The starting design is a 65-residue, three-helix minibinder directed at an effector-associated domain 2-containing protein from an unclassified Frankia. The target sequence may represent one domain of that protein.

Target sequence: MTYVDGLADDGCGPPFPPDLAEQAVDALDSVLNLAPERSRLLLVYLVERRLGRRLQVADYGTSRQWFIGLVDACARQPAGIAALAAEVSQLEPDSPAAGVLRRLSGGDADAVGEPAAARQPAPPKPRPERFTGAEVSELASVFHQAHAARQILAAAGLPADRQPVWSVALTSREFWTEVDVLLAAGVLIDGRRRVLAAAARLFPANPVFTGW

Starting design: SATDVFYAFRDIADYIESQPELSREEKKQALLAFLDILKEITDPDDEDSLEMIALLRAAVNRIYA

Predicted complex (target, then binder):
Amino acid sequence: MTYVDGLADDGCGPPFPPDLAEQAVDALDSVLNLAPERSRLLLVYLVERRLGRRLQVADYGTSRQWFIGLVDACARQPAGIAALAAEVSQLEPDSPAAGVLRRLSGGDADAVGEPAAARQPAPPKPRPERFTGAEVSELASVFHQAHAARQILAAAGLPADRQPVWSVALTSREFWTEVDVLLAAGVLIDGRRRVLAAAARLFPANPVFTGW
Amino acid sequence: SATDVFYAFRDIADYIESQPELSREEKKQALLAFLDILKEITDPDDEDSLEMIALLRAAVNRIYA
């Protein structure tokens, strides 16, 4: 029995030819309006939203290196280059880059739906100085990541330098429990009410944030 | 900073967009409300952050048109 090595491709070969990847990078690098970091971050967000998943794009020191990382991340995804082409076309419809990317993608990029989560409301309790257990749980679920949590607390009047520290060992529930302890200690006048009111601006129909 | 604004928006957008009980209009309004909050707490001299907020607002309005 004789084996031939040329058949051992298990589907992990390069999904995007290197010369086409360079063309995509050159096209993106030519778009002046994508040079600022904020425009590149917006582009990544739009592509991630279209794909329904996060992209792994490393933080590089030059915009060209950033575009190399972006094209590579998109090429590793089904319909990733098509999604990139679609979003570049919407941001820069008259740019030659949009045309290049459309040709390289050869297809369309479909929107992707999102999964569900369920929540049950609890009866409200009049505790103006402490969060209820339901309030801590809901805040930890909604604001389970550091950047959004810190901004909602800042909006409530607790500036970043007075907030508990997010450490790698701290869960969202533990962080919000520490917030509860700080507010119960009186570091912010009406702190519980102000935090819940800020959350209710986003979710006015959420009975946990509005039933107090 | 503009980077802090973006990552805060992305954090909350991940939650909002994954909620099946929120209608499309409710998702739009929640995202816009969060951007309003970010603008209210942003130093008016922080031009990069304010421009990031403006870009994100335009993107939300386009996506949820």

Helix 1 of the binder lies between two parts of the target, with F6, F9 and A13 facing target Y45, and D11, I12 and Y15 facing the stretch from target S141 to A148. Helix 2 rests against target A148, Q151 and L202, while helix 3 reaches target R38, R49 and E87.

All structures here are computed, and every binding outcome is a prediction from the modelled interface rather than a measurement. Each candidate is built from and compared with the reference, the best design up to that point. Replacements and numbered positions always belong to the binder.

## Candidate 1

The variant with A to P at position 65 has about the same predicted affinity as the reference, here the starting design. Neither residue keeps contact with the target, and at the end of the chain proline has little helix to disrupt. Binder L22 loses contact with target F203 at no evident cost. The replacement is not retained.

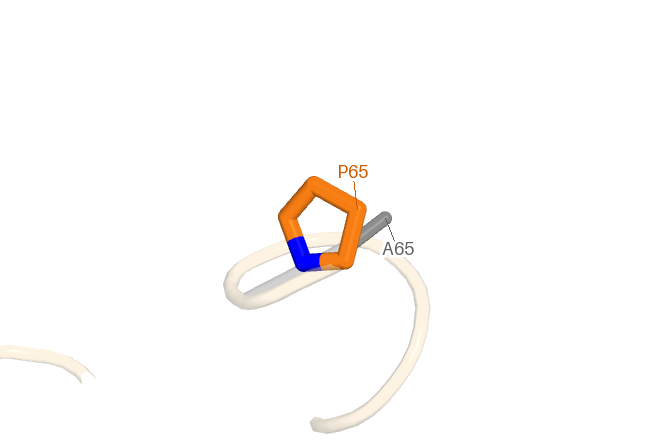
A to P at position 65, with no target residue near enough to draw; close-ups show old side chains in gray, new ones in orange and target residues in blue. Each close-up shows one of several predicted models, with close polar atoms joined by dashes; some don't hold up in repeat predictions, and the text doesn't count them.

## Candidate 2

With L to M at position 55, the binder's predicted hold on the target is essentially unchanged. Leucine in helix 3 lies against target R38, and the longer, more flexible methionine also reaches target S39 and L42. The wider contact brings no clear benefit, and the reference stands.

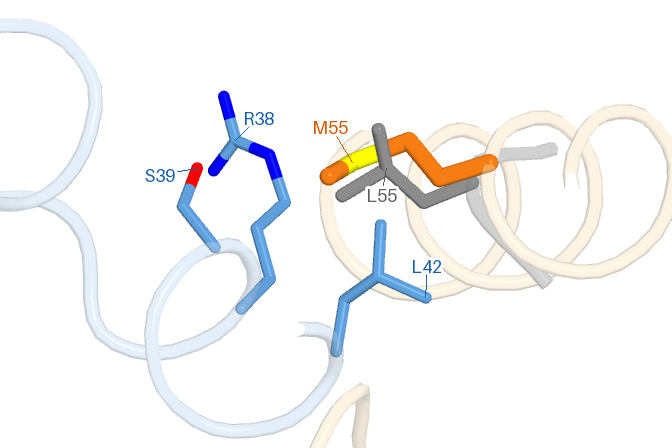
L to M at position 55, with target R38, S39 and L42.

## Candidate 3

The model suggests that F to M at position 9, D to S at position 11 and L to R at position 22 together leave affinity far lower than before. M9 still meets target Y45, and R22 still meets target F203. Serine, however, touches only target Q145, giving up the hydrogen bonds that aspartate makes to the backbone of target H147 and A148. A carboxylate suits exposed backbone amides, so this loss is a plausible cause, although it is not isolated. The set is discarded.

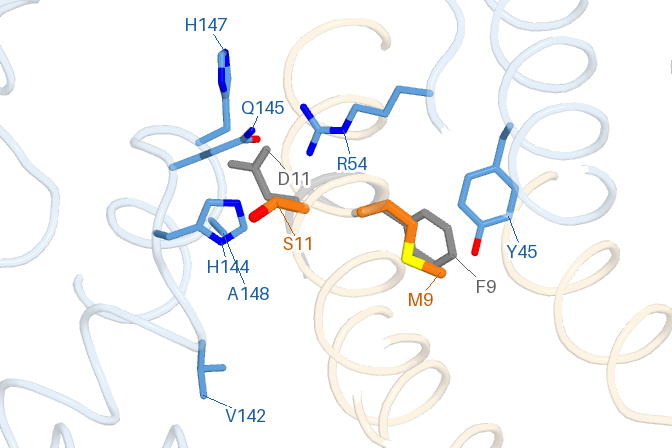
D to S at position 11 and F to M at position 9, with target residues including Y45, Q145, H147 and A148.

## Candidate 4

Introduced together, Y to L at position 7, A to F at position 30 and F to L at position 34 are a major setback for predicted binding. In the reference, Y7 lies against target H147, A30 grazes target L202 and F203, and F34 sits on target A148 and L202. The binder shifts, and none of the new residues maintains a target contact. Lost aromatic surface or crowding at position 30 could each contribute. None is kept.

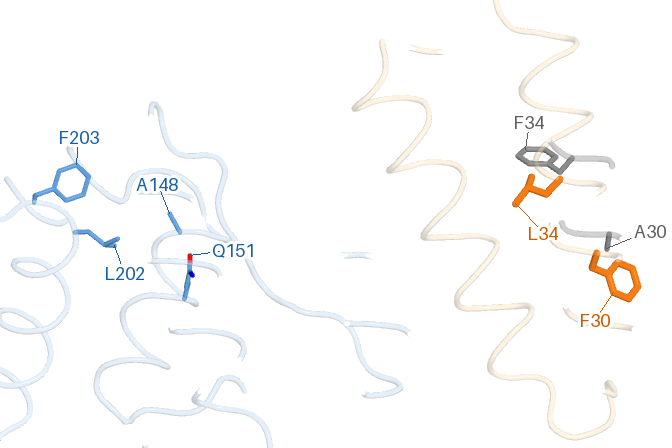
F to L at position 34 and A to F at position 30, with target A148, Q151, L202 and F203.

## Candidate 5

The variant with D to Y at position 4, D to E at position 14 and Y to K at position 15 shows a large loss of predicted affinity. E14 preserves the salt bridge to target R54, while position 4 loses only a marginal contact with target Q151. The tyrosine ring at position 15 covers target S141, V142 and F203, whereas lysine engages none of them, and the binder moves. A charged chain probably suits this largely nonpolar patch poorly, but the replacements are not separated. The reference is unchanged.

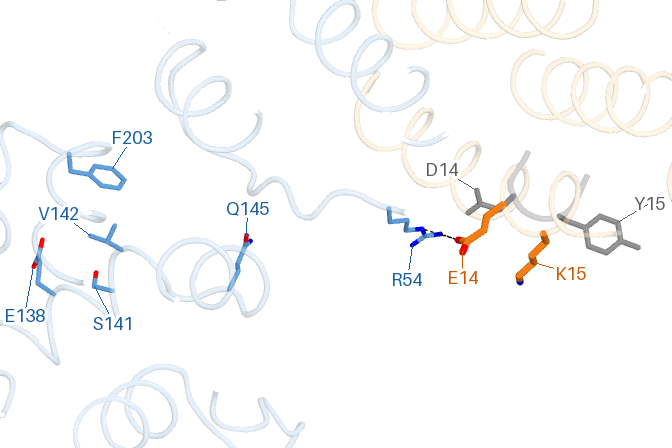
Y to K at position 15 and D to E at position 14, with target residues including R54, S141, V142 and F203.

## Candidate 6

With R to Y at position 10, I to V at position 12 and I to F at position 37, the modelled hold on the target loosens sharply. Y10 removes a positive charge from beside target R54, hydrogen-bonds to target E48 and R54, and touches target Y45. Yet the binder is displaced, with position 12 leaving target F143 and L202, and position 37 leaving target R201. Attractive local contacts apparently cannot offset disengagement elsewhere, and the set is dropped.

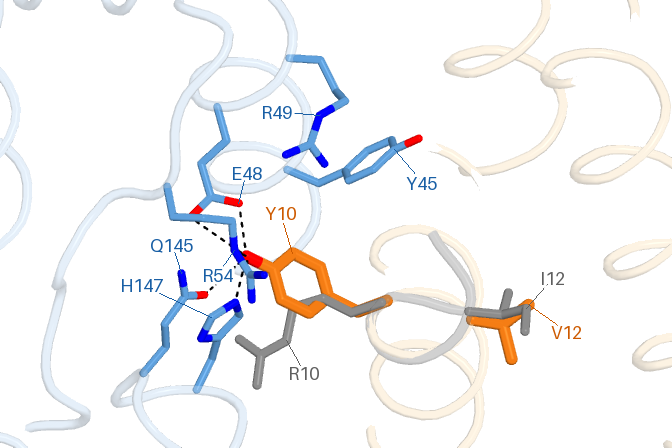
R to Y at position 10 and I to V at position 12, with the old binder overlaid on the new pose and target residues including Y45, E48 and R54.

## Candidate 7

The model suggests that F to Q at position 34, I to V at position 41 and R to F at position 62 leave affinity much lower. In a shifted pose, polar Q34 no longer meets target A148 and L202, and the shorter V41 loses target Q151, A154 and A155. F62 still touches target Q90 but can neither hydrogen-bond to it nor form arginine's salt bridge with target E87. Any of these losses could matter, and the replacements are not adopted.

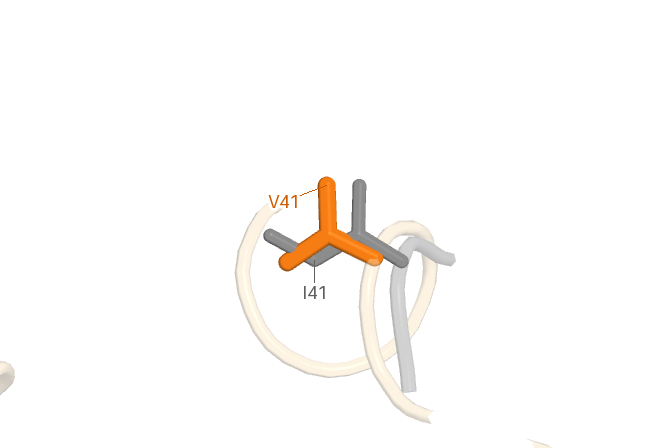
I to V at position 41, with the old binder overlaid on the new pose and no target residue near enough to draw.

## Candidate 8

Introduced alone, I to F at position 12 is a severe setback for predicted binding. Isoleucine fits against target F143 and L202. Phenylalanine holds neither, and as the binder shifts, its A8 loses target H147 and Q151. Both side chains are hydrophobic, so the likely problem is the size and shape of the ring. Isoleucine stays.

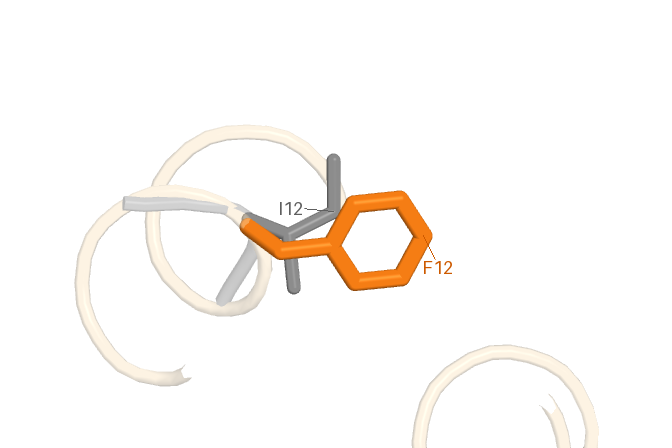
I to F at position 12, with the old binder overlaid on the new pose and no target residue near enough to draw.

## Candidate 9

The variant with F to L at position 34 shows a steep fall in predicted affinity. Leucine loses the ring's contacts with target A148 and L202, and the binder moves, pulling its Y7 and A8 off target H147. This replacement alone could account for candidate 4, though the other changes there are not thereby shown to be harmless. The larger aromatic surface seems necessary to seat helix 2, and F34 remains.

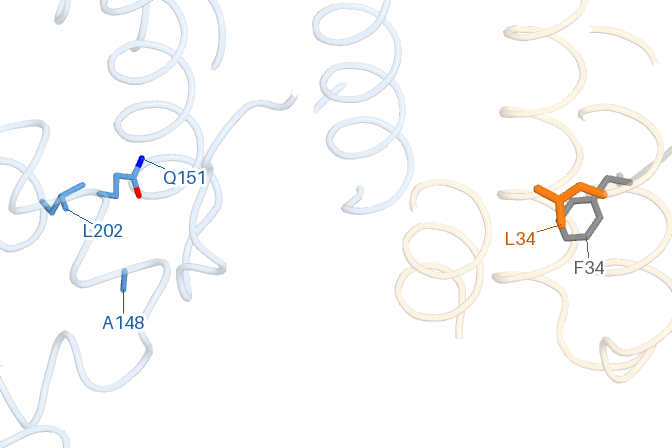
F to L at position 34, with target A148, Q151 and L202.

## Candidate 10

With I to A at position 63, the computed hold on the target is about the same. Alanine gives up isoleucine's contact with target R49, and the hydrogen bond from binder E17 to target Y45 also disappears. Neither interaction appears to contribute much. The reference keeps isoleucine.

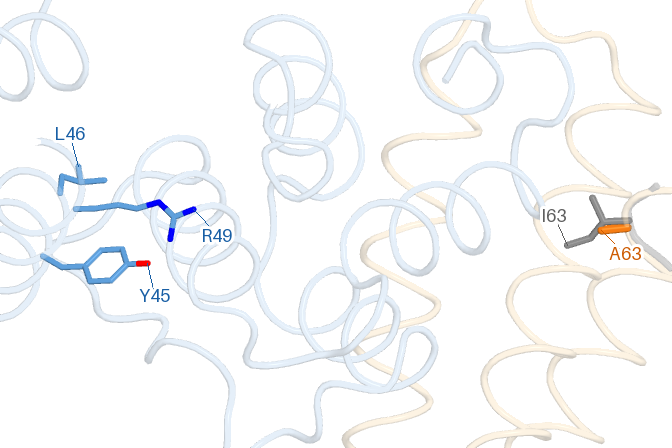
I to A at position 63, with target Y45, L46 and R49.

## Candidate 11

The model suggests that I to W at position 12 leaves affinity far below that of the reference. The binder cannot be placed reliably, so no new contacts can be described. Together with the phenylalanine result, this suggests that the space beside target F143 and L202 does not accommodate a large ring. The replacement is rejected.

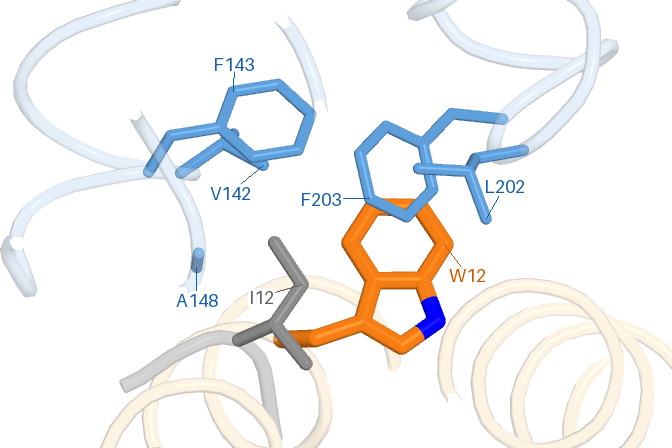
I to W at position 12, with target V142, F143, A148, L202 and F203.

## Candidate 12

Introduced into this binder, I to V at position 16 is an improvement for predicted binding. Valine is one methylene smaller and still touches target F203. Nearby, binder I12 gains target A148, binder P20 gains target A117 and binder A30 settles against target F203, while the bond from binder E17 to target Y45 is lost. The smaller side chain may let its neighbors approach more closely. This candidate becomes the reference.

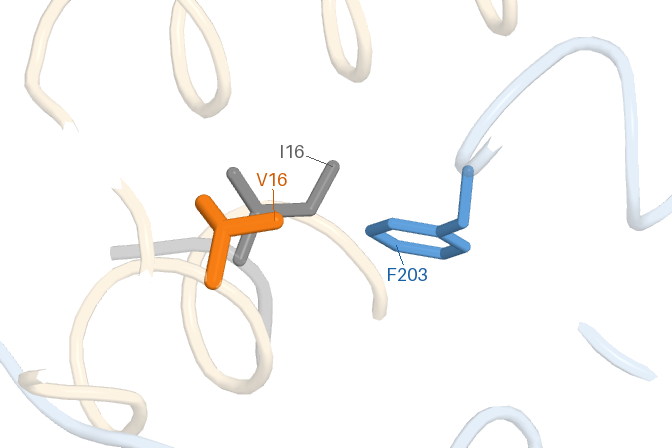
I to V at position 16, with target F203.

## Candidate 13

The variant with D to E at position 11 roughly matches the new reference in predicted affinity. Glutamate keeps the hydrogen bonds to the backbone of target H147 and A148, and exchanges one with target Q145 for another with target H147. Either carboxylate seems able to serve this site. Aspartate is retained.

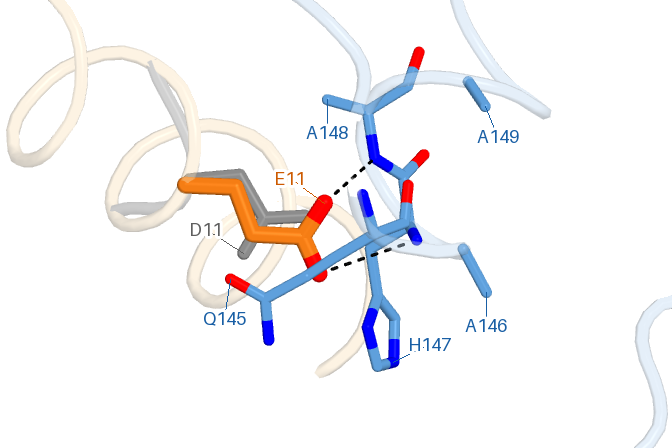
D to E at position 11, with target Q145 through A149.

## Candidate 14

With F to I at position 6, Q to R at position 19 and K to R at position 27, the predicted hold on the target tightens. Position 6 trades target Y45 for L42 while keeping target L41, placing an aliphatic side chain against leucines. Binder Y7 also gains target L41, and binder M52 gains target L42. Where glutamine only skims a target loop, R19 lies along its A117, A118 and R119 and hydrogen-bonds to the A118 backbone. R27 makes no lasting contact, and lysine there only brushes target E114. The gain cannot be assigned to any one replacement, and all three enter the reference.

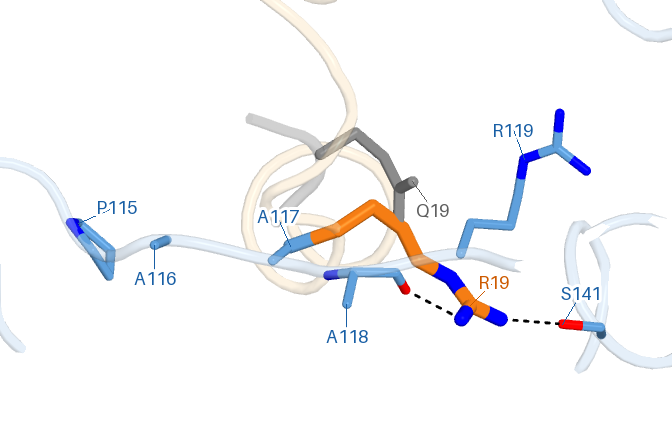
Q to R at position 19, with target P115 through R119 and S141.

## Candidate 15

The model suggests that R to F at position 19, E to M at position 21 and R to I at position 27 leave affinity much lower than before. In the reference, R19 and, marginally, E21 meet the target loop from A117 to R119, while R27 is unengaged. Each replacement turns a charged residue hydrophobic, which may be unfavorable at exposed sites. No dependable placement emerges, so contacts cannot explain the result. The set is not carried forward.

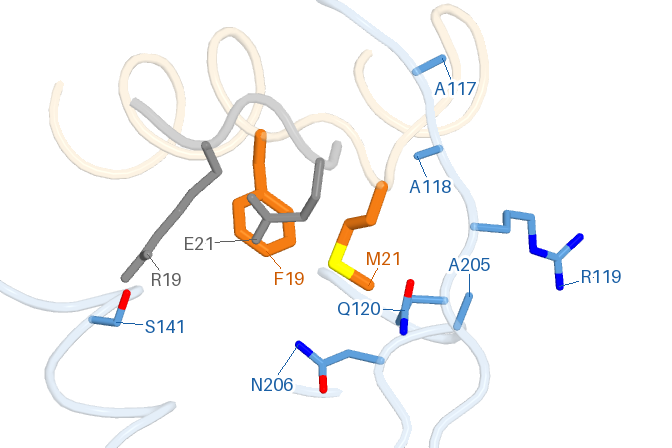
R to F at position 19 and E to M at position 21, with target residues including A117, A118 and R119.

## Candidate 16

Introduced into the updated reference, D to E at position 11 is again a neutral change for predicted binding. The backbone bonds to target H147 and A148 persist, and the bond to target Q145 again gives way to one with target H147. Binder R19 loses target A117 and binder L56 loses target Y45, with no clear penalty. D11 stays.

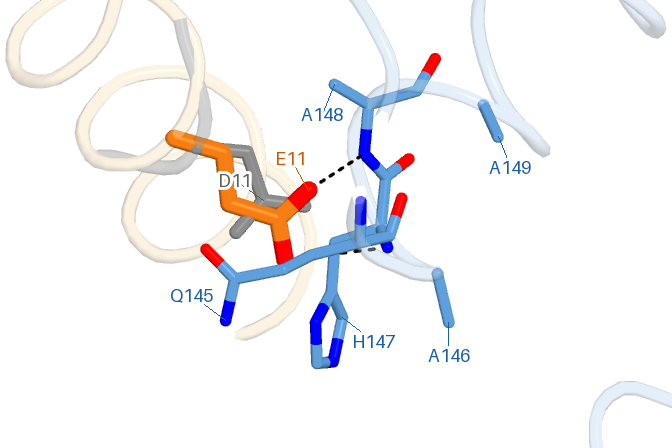
D to E at position 11 in the updated reference, with target Q145 through A149.

## Candidate 17

The variant with R to E at position 19 is on a par with the reference in predicted affinity. Glutamate gives up arginine's contacts with target A117 to R119, including the backbone hydrogen bond. Those contacts therefore seem dispensable, and are unlikely by themselves to explain either the gain in candidate 14 or the loss in candidate 15. The reference is kept.

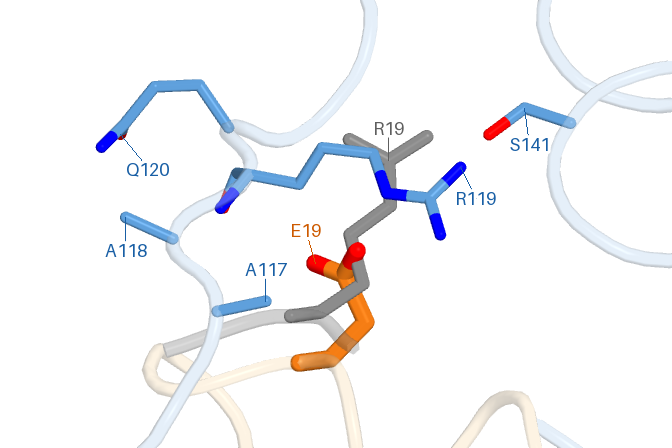
R to E at position 19, with target A117 through Q120 and S141.

## Final design and target preferences

The best design overall is candidate 14, which carries F to I at position 6, I to V at position 16, Q to R at position 19 and K to R at position 27. It is predicted to bind better than the starting design, and its interface is modelled with confidence.

Final design: SATDVIYAFRDIADYVESRPELSREERKQALLAFLDILKEITDPDDEDSLEMIALLRAAVNRIYA

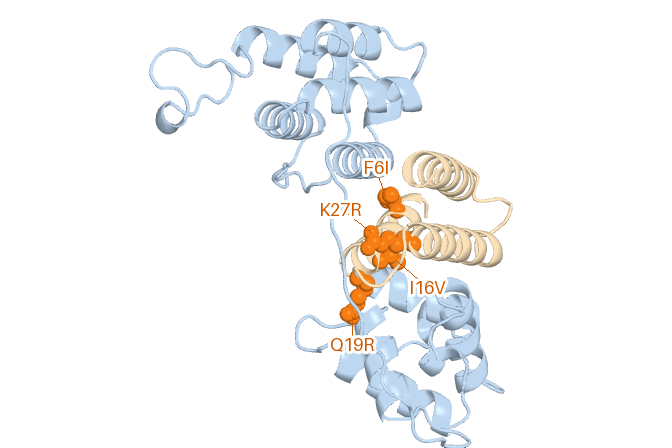
The whole final complex, with the target in pale blue, the binder in pale orange and side chains that differ from the start as orange spheres.

The predictions favor a closely fitted hydrophobic center against target F143, A148, L202 and F203. The clearest preferences are isoleucine rather than an aromatic ring at position 12, phenylalanine rather than leucine at position 34, and the compact valine at position 16. Beside this center, they favor aspartate or glutamate at position 11, bonded to the backbone of target H147 and A148. Support for tyrosine at position 15, against target V142 and F203, and isoleucine at position 6, against target L41 and L42, comes only from combined replacements.

The periphery is more forgiving, with positions 19, 55, 63 and 65 each tolerating a replacement. Salt bridges from binder D14, E17, E40, D48 and R62 complement the target's charges, but their individual value is untested. The predictions argue against adding bulk at position 12, shrinking position 34, or making positions 19, 21 and 27 hydrophobic together. Extra contacts at the edge appear to count for less than keeping the center seated.